Editing an antibody Fv against a MoaD/ThiS family protein

The target is a MoaD/ThiS family protein from a Thermoprotei archaeon: MKVNVYFYGVLKKFAGYSHIEVEVEENTSIKKLVRAVIKKINKADFAERFYDRNRDFVKPDIVVLINDKDINLLEGEKTIIKEGNKIVFIPSIHGG

The starting Fv, numbered sequentially along each chain: VH: EVQLVQSGAEVKKPGDSLKISCKGSGYTFTNAYIGWVRQKPGKGLEWMGIINPYYSETRYSPSSLGQVSISVDKSISTAYLQWSSLKASDTAMYYCARDSNDNPYLTSPDALEYWGQGTLVTVSS VL: QSVLTQPPSVSAAPGQKVTISCSGSNSGIEYEFISWYQQLPETAPKLLIYENSKRPSGIPDRFSGSKSGTSATLGITGLQTGDEADYYCGTYDDDNRIYVFGTGTKVTVL

Predicted complex (target, then binder):
């Protein structure tokens, strides 16, 4: 299935796009989608701003929305994505 | 073309140290995970661990953690598997294998696409 | 705990089809990519299938892969004597952050 992923703030600059289309399997978790995003962008500065390798997920200051709901209100990083879902990554302007 | 060339067979005694090597060529060495897989005589494949050479990050199977060390020397495009004290139960064929992706920023391997020829390690009294 | 179970052996005559199952004991296999490996006698393993159903360059289309729920299947059509080998499934278990091979299946051509 194809999923549209939107970047806000500085993530647009590092990604080089305001949004991308990513192809993933049905019943893919948000964690697997994050991996697919890193694979598609394939840029050092994007990966370093986007992903926290110690947490094994996105940077703590990045809000992840699925259909305008924070994944922390869902199943967190294991939340399953469905076709037609809107995925949004929003970094903090004010750092930690 | 991507190639992984391993060091030659080893005959050792229990308690010996050992460091075997896997040299990668035909790609940018730091761009892909390298894993180690062991196969004891007559047994199946057993994953031992991986290293991301770009980040120098390692992950070990539960049975390998604390028993072996995985490392790289980026200057010569070489990965290593090392024991400080071999046991007879370490007798096996050891393969290195490279992840299918040429992308250093990935968070995990996908598939082990490129394989070394293997290093037979025999540990006996 | 991640265990990938395969039948110990399968056999068929030349030209026939065999299938090899790979079953996970947890939900991880449902959401993970499955790979398949061929190991000919006294050789290193070779990747046959990745991402459940994709073939690397040079792998003939008589090798096919599929996944349904907690089970994956390797299919081999037009069985040849050169296909006698051990076959392993594999996956990266994201929950435990380890790679896991299946128990292995010996294919015999009668």
């Amino acid at each position: 299935m194809k999923v549209n992923v939107y970047f806000y703030g500085v993530l647009k600059k590092f990604a080089g796009y305001s949004h991308i289309e990513v192809e993933v399997e049905e019943n893919t978790s948000i964690k697997k989608l994050v991996r697919a995003v890193i694979k598609k962008i394939n840029k050092a500065d994007f990966a370093e701003r986007f992903y926290d390798r110690n947490r094994d997920f996105v940077k703590p200051d990045i809000v992840v929305l699925i259909n305008d709901k924070d994944i922390n209100l869902l199943e967190g990083e294991k939340t399953i994505i469905k076709e037609g879902n809107k995925i949004v990554f929003i970094p903090s302007i004010h750092g930690g | 073309e991507v190639q992984l060339v391993q060091s030659g067979a080893e005959v050792k005694k229990p308690g010996d140290s050992l460091k075997i090597s896997c040299k990668g060529s035909g790609y940018t060495f730091t761009n892909a995970y390298i894993g180690w897989v062991r196969q004891k005589p007559g047994k199946g494949l057993e994953w031992m661990g991986i290293i991301n050479p770009y980040y120098s990050e390692t992950r070990y199977s539960p049975s390998s953690l604390g028993q072996v060390s995985i490392s790289v020397d980026k200057s010569i495009s070489t990965a290593y598997l090392q024991w400080s004290s071999l046991k007879a139960s370490d007798t096996a064929m050891y393969y290195c294998a490279r992840d299918s992706n040429d992308n250093p920023y990935l968070t995990s391997p996908d598939a082990l696409e490129y394989w070394g020829q293997g290093t037979l390690v025999t540990v006996s009294s | 705990q991640s265990v990938l179970t395969q039948p110990p052996s399968v056999s068929a005559a030349p030209g026939q089809k065999v299938t090899i199952s790979c079953s996970g004991s947890n939900s991880g296999i449902e959401y993970e990519f499955i790979s398949w490996y061929q190991q000919l006698p006294e050789t290193a393993p070779k990747l046959l299938i990745y991402e459940n159903s994709k073939r690397p360059s040079g792998i003939p289309d008589r090798f096919s892969g599929s996944k349904s729920g907690t089970s994956a299947t390797l299919g081999i059509t037009g069985l040849q004597t050169g296909d006698e080998a051990d076959y392993y499934c594999g996956t990266y278990d994201d929950d435990n952050r380890i790679y896991v091979f299946g128990t292995g299946t010996k294919v015999t051509v009668l």

Every structure and binding verdict here comes from computation, and none from experiment.

1. Q: Where does the heavy-chain N52G variant stand relative to the starting template in binding the target?

A: Level with it, by prediction. Heavy-chain N52, in CDR-H2, only grazes target R53, and glycine makes no lasting contact. Elsewhere, heavy-chain R59 loses its salt bridge to target D56, while heavy-chain N103 gains a hydrogen bond to the target I38 backbone. The asparagine at 52 appears to contribute little. The template is unchanged.

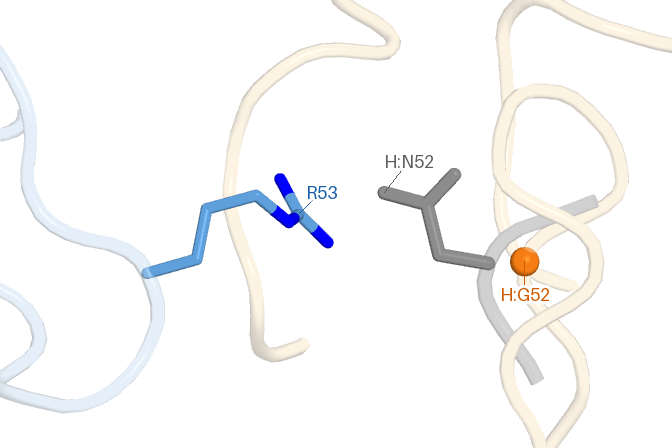
Heavy-chain N52G beside target R53, with the old side chain in gray, the new residue in orange and the target in blue. Here and below, any dashes link polar atoms that lie close in one sampled model; only those that persist from model to model count as bonds in the text.

2. Q: Could heavy-chain T107V cost the binder some of its grip?

A: No, the predicted grip tightens. In CDR-H3, threonine rests against target Y51. Valine instead hydrogen-bonds to Y51 through its own backbone and lies against target loop residues R53 and D56. Neighbouring heavy-chain L106 gains contact with target I38, although heavy-chain Y33 and R59 lose polar contacts. Swapping a hydroxyl for a methyl preserves the branched shape and may seat the loop better. This variant becomes the template.

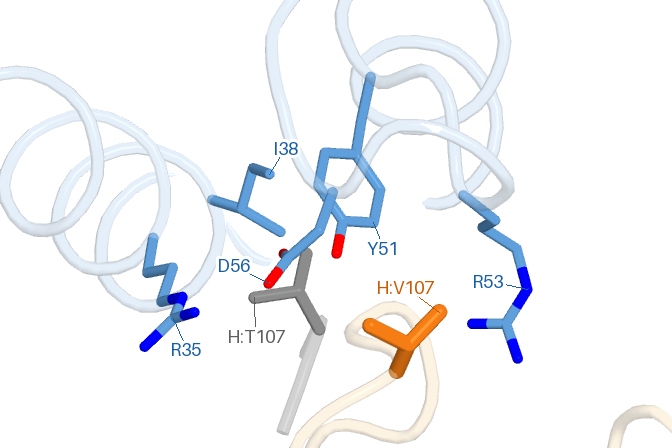
Heavy-chain T107V with target R35, I38, Y51, R53 and D56.

3. Q: Does the variant combining heavy-chain L106S and S108R with light-chain N52T show enhanced affinity over the template?

A: No, predicted affinity is greatly diminished. In the template, heavy-chain L106 nestles against target R35, I38, K39 and Y51, heavy-chain S108 skims target R35 and D56, and light-chain N52 in CDR-L2 hydrogen-bonds to target E25. The variant cannot be placed reliably, so its contacts are unknown. Lost hydrophobic bulk or an arginine near positive R35 could be responsible, but the edits cannot be separated.

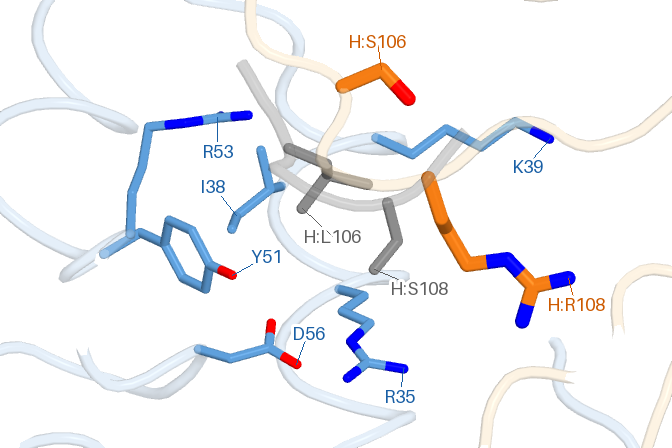
Heavy-chain L106S and S108R with target R35, I38, K39, Y51, R53 and D56.

4. Q: What verdict would you give light-chain N96L for binding the target?

A: Neutral; predicted binding is flat. Neither asparagine nor leucine at this CDR-L3 position keeps contact with the target, which probably explains why polarity matters little here. The edit is not kept.

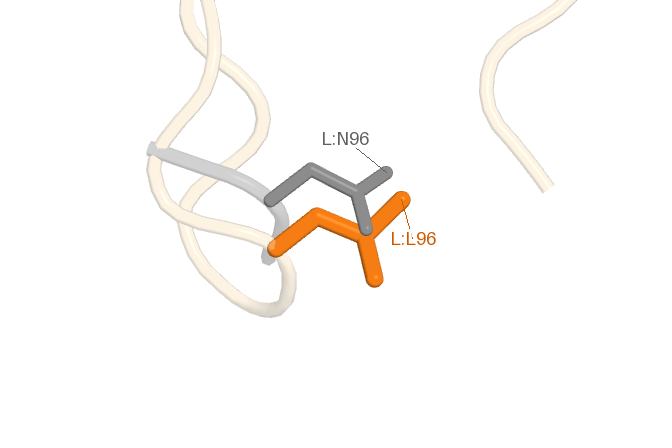
Light-chain N96L, with no target residue near enough to draw.

5. Q: Does light-chain S53K strengthen how the binder holds onto the target?

A: No, computed binding stays roughly where it was. The CDR-L2 serine makes no stable contact, and lysine only brushes target E25. The charges are complementary, but no salt bridge forms. The template keeps serine.

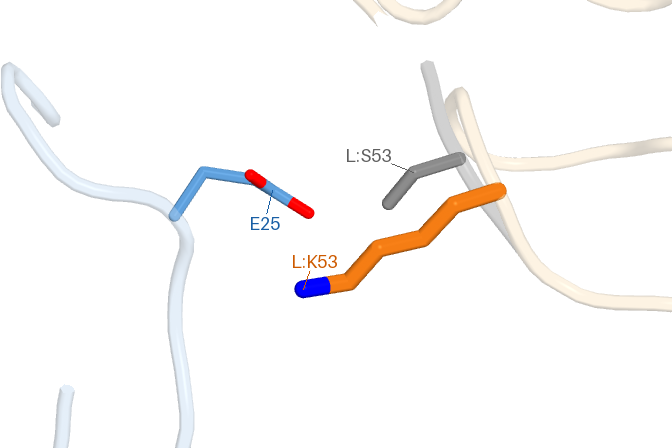
Light-chain S53K near target E25.

6. Q: Where does the heavy-chain D110F variant stand relative to the template?

A: Far behind it in predicted binding. Heavy-chain D110, in CDR-H3, forms a salt bridge with K39 on a target helix. With phenylalanine, no dependable bound arrangement emerges. A bulky neutral ring cannot supply that bridge, which suggests the negative charge matters. Aspartate stays.

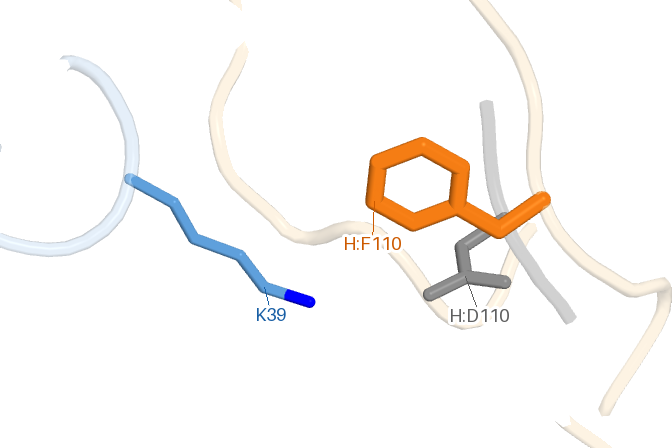
Heavy-chain D110F near target K39.

7. Q: Could heavy-chain L106M cost the binder some of its grip?

A: Yes, the predicted grip loosens sharply. This CDR-H3 leucine fits against target Y51 and the helical R35, I38 and K39, while its backbone hydrogen-bonds to target R53. How the methionine variant sits is uncertain. Methionine is also hydrophobic, but longer and more flexible, so the site probably depends on leucine's particular shape. The edit is dropped.

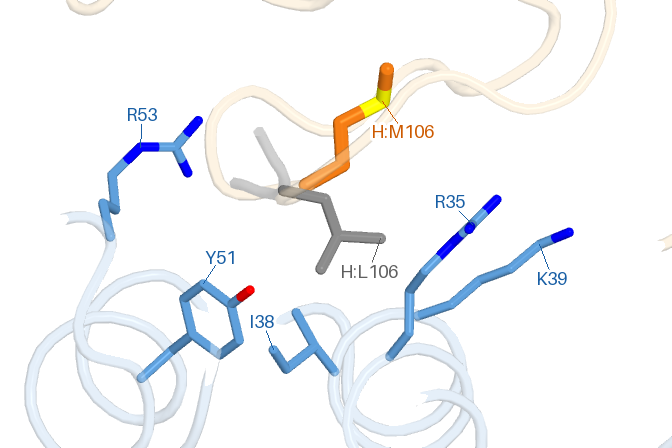
Heavy-chain L106M with target R35, I38, K39, Y51 and R53.

8. Q: Does the heavy-chain Y105M variant show enhanced affinity over the template?

A: No, expected affinity is much diminished. The CDR-H3 tyrosine spreads across target I38, N42, K43, A44 and A47. It hydrogen-bonds to the backbone of target A44, and through its own backbone to target R53. The variant gives no trustworthy complex, plausibly because methionine has neither the broad ring nor the hydroxyl. Tyrosine stays.

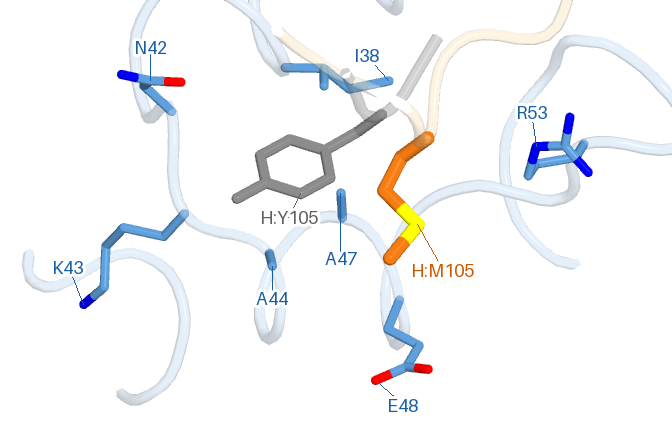
Heavy-chain Y105M with target I38, N42, K43, A44, A47, E48 and R53.

9. Q: What verdict would you give heavy-chain Y105T and S108G together with light-chain R97W?

A: Unfavourable; predicted binding falls steeply. The edits replace the well-connected tyrosine, a serine that skims target R35 and D56, and a CDR-L3 arginine that hydrogen-bonds to the target N54 backbone. The variant's placement is too uncertain to reveal new contacts. Variant 8 makes losing tyrosine a likely cause, though the other edits may contribute. None is kept.

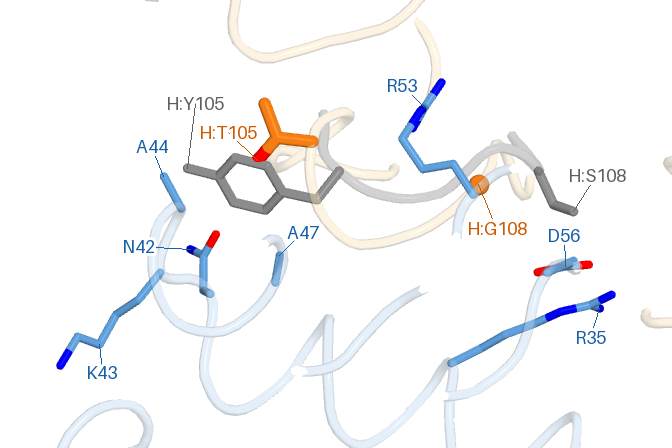
Heavy-chain Y105T and S108G, laid onto the template's pose, with target R35, N42, K43, A44, A47, R53 and D56.

10. Q: Do heavy-chain S108T and A111G, with light-chain F33A, strengthen the binder's hold?

A: Yes, they strengthen modelled binding. Where serine only skims the target, heavy-chain T108 presses against target R35 and hydrogen-bonds to target D56. Heavy-chain position 111, also in CDR-H3, has no lasting contact before or after. In CDR-L1, light-chain F33 grazes target E25 and K32, and alanine grazes only K32. Threonine's extra methyl may improve packing while its hydroxyl remains available, but the gain belongs to the set. This variant becomes the template.

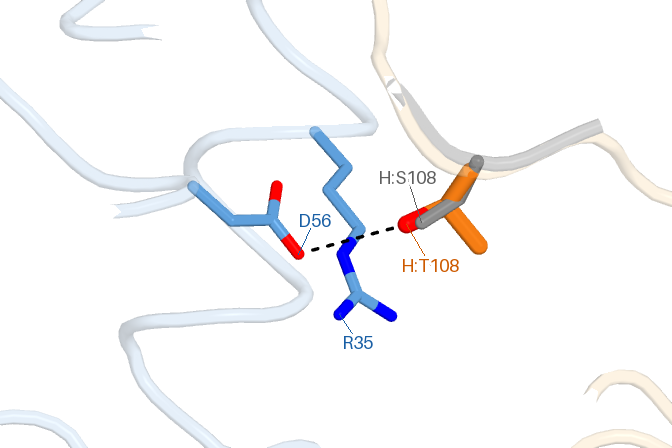
Heavy-chain S108T with target R35 and D56.

11. Q: Where does the heavy-chain D110K variant stand relative to the template?

A: It is predicted to fall far behind. The salt bridge to target K39 gives way to a positive charge close to that lysine. Heavy-chain N103 and Y105 also lose their hydrogen bonds to the backbones of target I38 and A44, and gains elsewhere apparently do not compensate. Together with variant 6, this argues for an acidic side chain here. Aspartate stays.

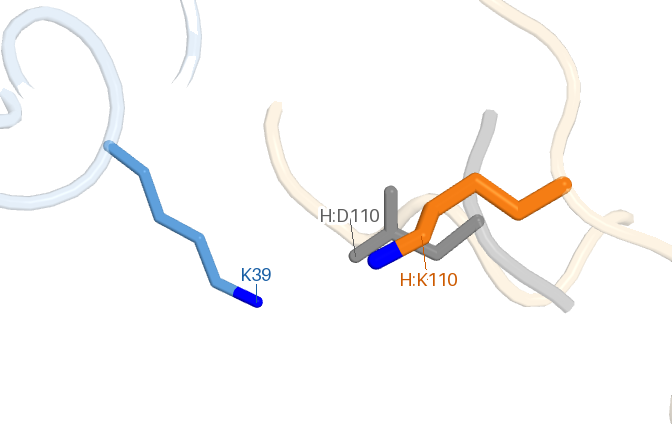
Heavy-chain D110K near target K39.

12. Q: Could heavy-chain E57Y and L106I, with light-chain A33D, cost the binder some of its grip?

A: Yes, the computed grip loosens. Tyrosine at heavy-chain 57, in CDR-H2, gives up the salt bridge to target R53 and finds no stable replacement. Heavy-chain I106 still meets target R35, I38 and K39, but loses target Y51 and the backbone hydrogen bond to R53. Light-chain D33 gains a salt bridge to target K32, yet sits near the negative target E25. A weaker hold on R53 may explain the result, though no edit is isolated. The template stands.

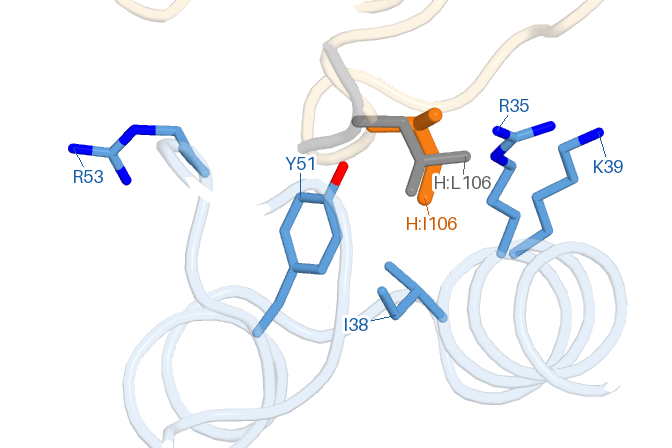
Heavy-chain L106I with target R35, I38, K39, Y51 and R53.

13. Q: Does the heavy-chain V107L variant show enhanced affinity over the template?

A: No, predicted affinity is severely diminished. Leucine retains contact with target D56 but loses valine's contact with target R53 and its backbone hydrogen bond to target Y51. Heavy-chain T108 also loses its hydrogen bond to D56. This part of CDR-H3 seems to suit a compact side chain branched close to the backbone, as threonine and valine both are. Valine stays.

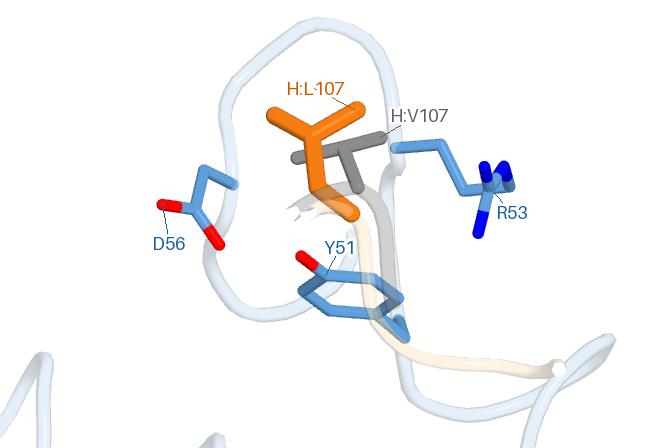
Heavy-chain V107L with target Y51, R53 and D56.

14. Q: What verdict would you give light-chain Y31K for binding the target?

A: Favourable; predicted binding goes up. Both residues at this CDR-L1 position hydrogen-bond to target K32 through their own backbone, so that bond does not need the aromatic ring. Elsewhere, heavy-chain T108 loses its hydrogen bond to target D56. The contacts do not explain the gain. This variant becomes the template.

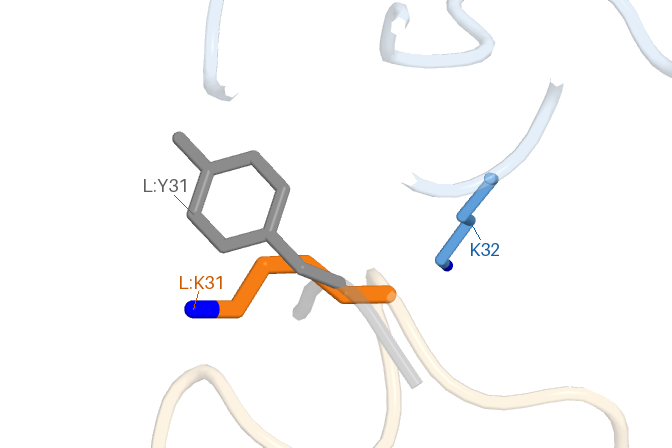
Light-chain Y31K near target K32.

15. Q: Does heavy-chain E57L strengthen how the binder holds onto the target?

A: No, modelled binding gets much weaker. The CDR-H2 glutamate forms a salt bridge with target R53, whereas leucine merely brushes it. Variant 12 also loses this bridge, and the single edit here points more directly to the value of the negative charge. Glutamate stays.

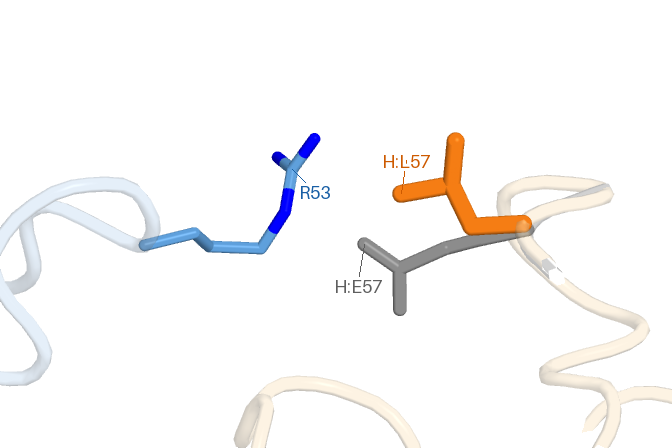
Heavy-chain E57L near target R53.

The best design is variant 14, which carries heavy-chain T107V, S108T and A111G with light-chain Y31K and F33A. It is predicted to bind far better than the start, and its interface is modelled with confidence.

Its sequence: VH: EVQLVQSGAEVKKPGDSLKISCKGSGYTFTNAYIGWVRQKPGKGLEWMGIINPYYSETRYSPSSLGQVSISVDKSISTAYLQWSSLKASDTAMYYCARDSNDNPYLVTPDGLEYWGQGTLVTVSS VL: QSVLTQPPSVSAAPGQKVTISCSGSNSGIEKEAISWYQQLPETAPKLLIYENSKRPSGIPDRFSGSKSGTSATLGITGLQTGDEADYYCGTYDDDNRIYVFGTGTKVTVL

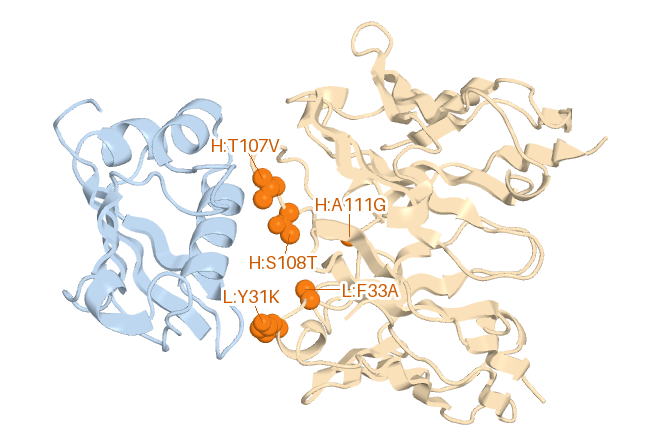
The whole final complex, with the target in pale blue, the binder in pale orange and side chains that differ from the start as orange spheres.

The predictions favour an interface carried by heavy-chain CDR-H3. They prefer tyrosine at 105, covering target I38, N42, K43, A44 and A47; leucine at 106, against the target's R35 to K39 helix and Y51; and compact valine at 107, beside the target's Y51 to D56 loop. They also favour acids at heavy-chain 110 and 57, paired with target K39 and R53 respectively. Lysine is preferred to tyrosine at light-chain 31 for unclear reasons, while heavy-chain T108 and G111 with light-chain A33 are supported only as a group.

The predictions argue against removing either acid, giving up the tyrosine at heavy-chain 105, or treating hydrophobic residues as interchangeable at heavy-chain 106 and 107. The edits tried at the fringe, at heavy-chain 52 and light-chain 53 and 96, leave expected binding about the same.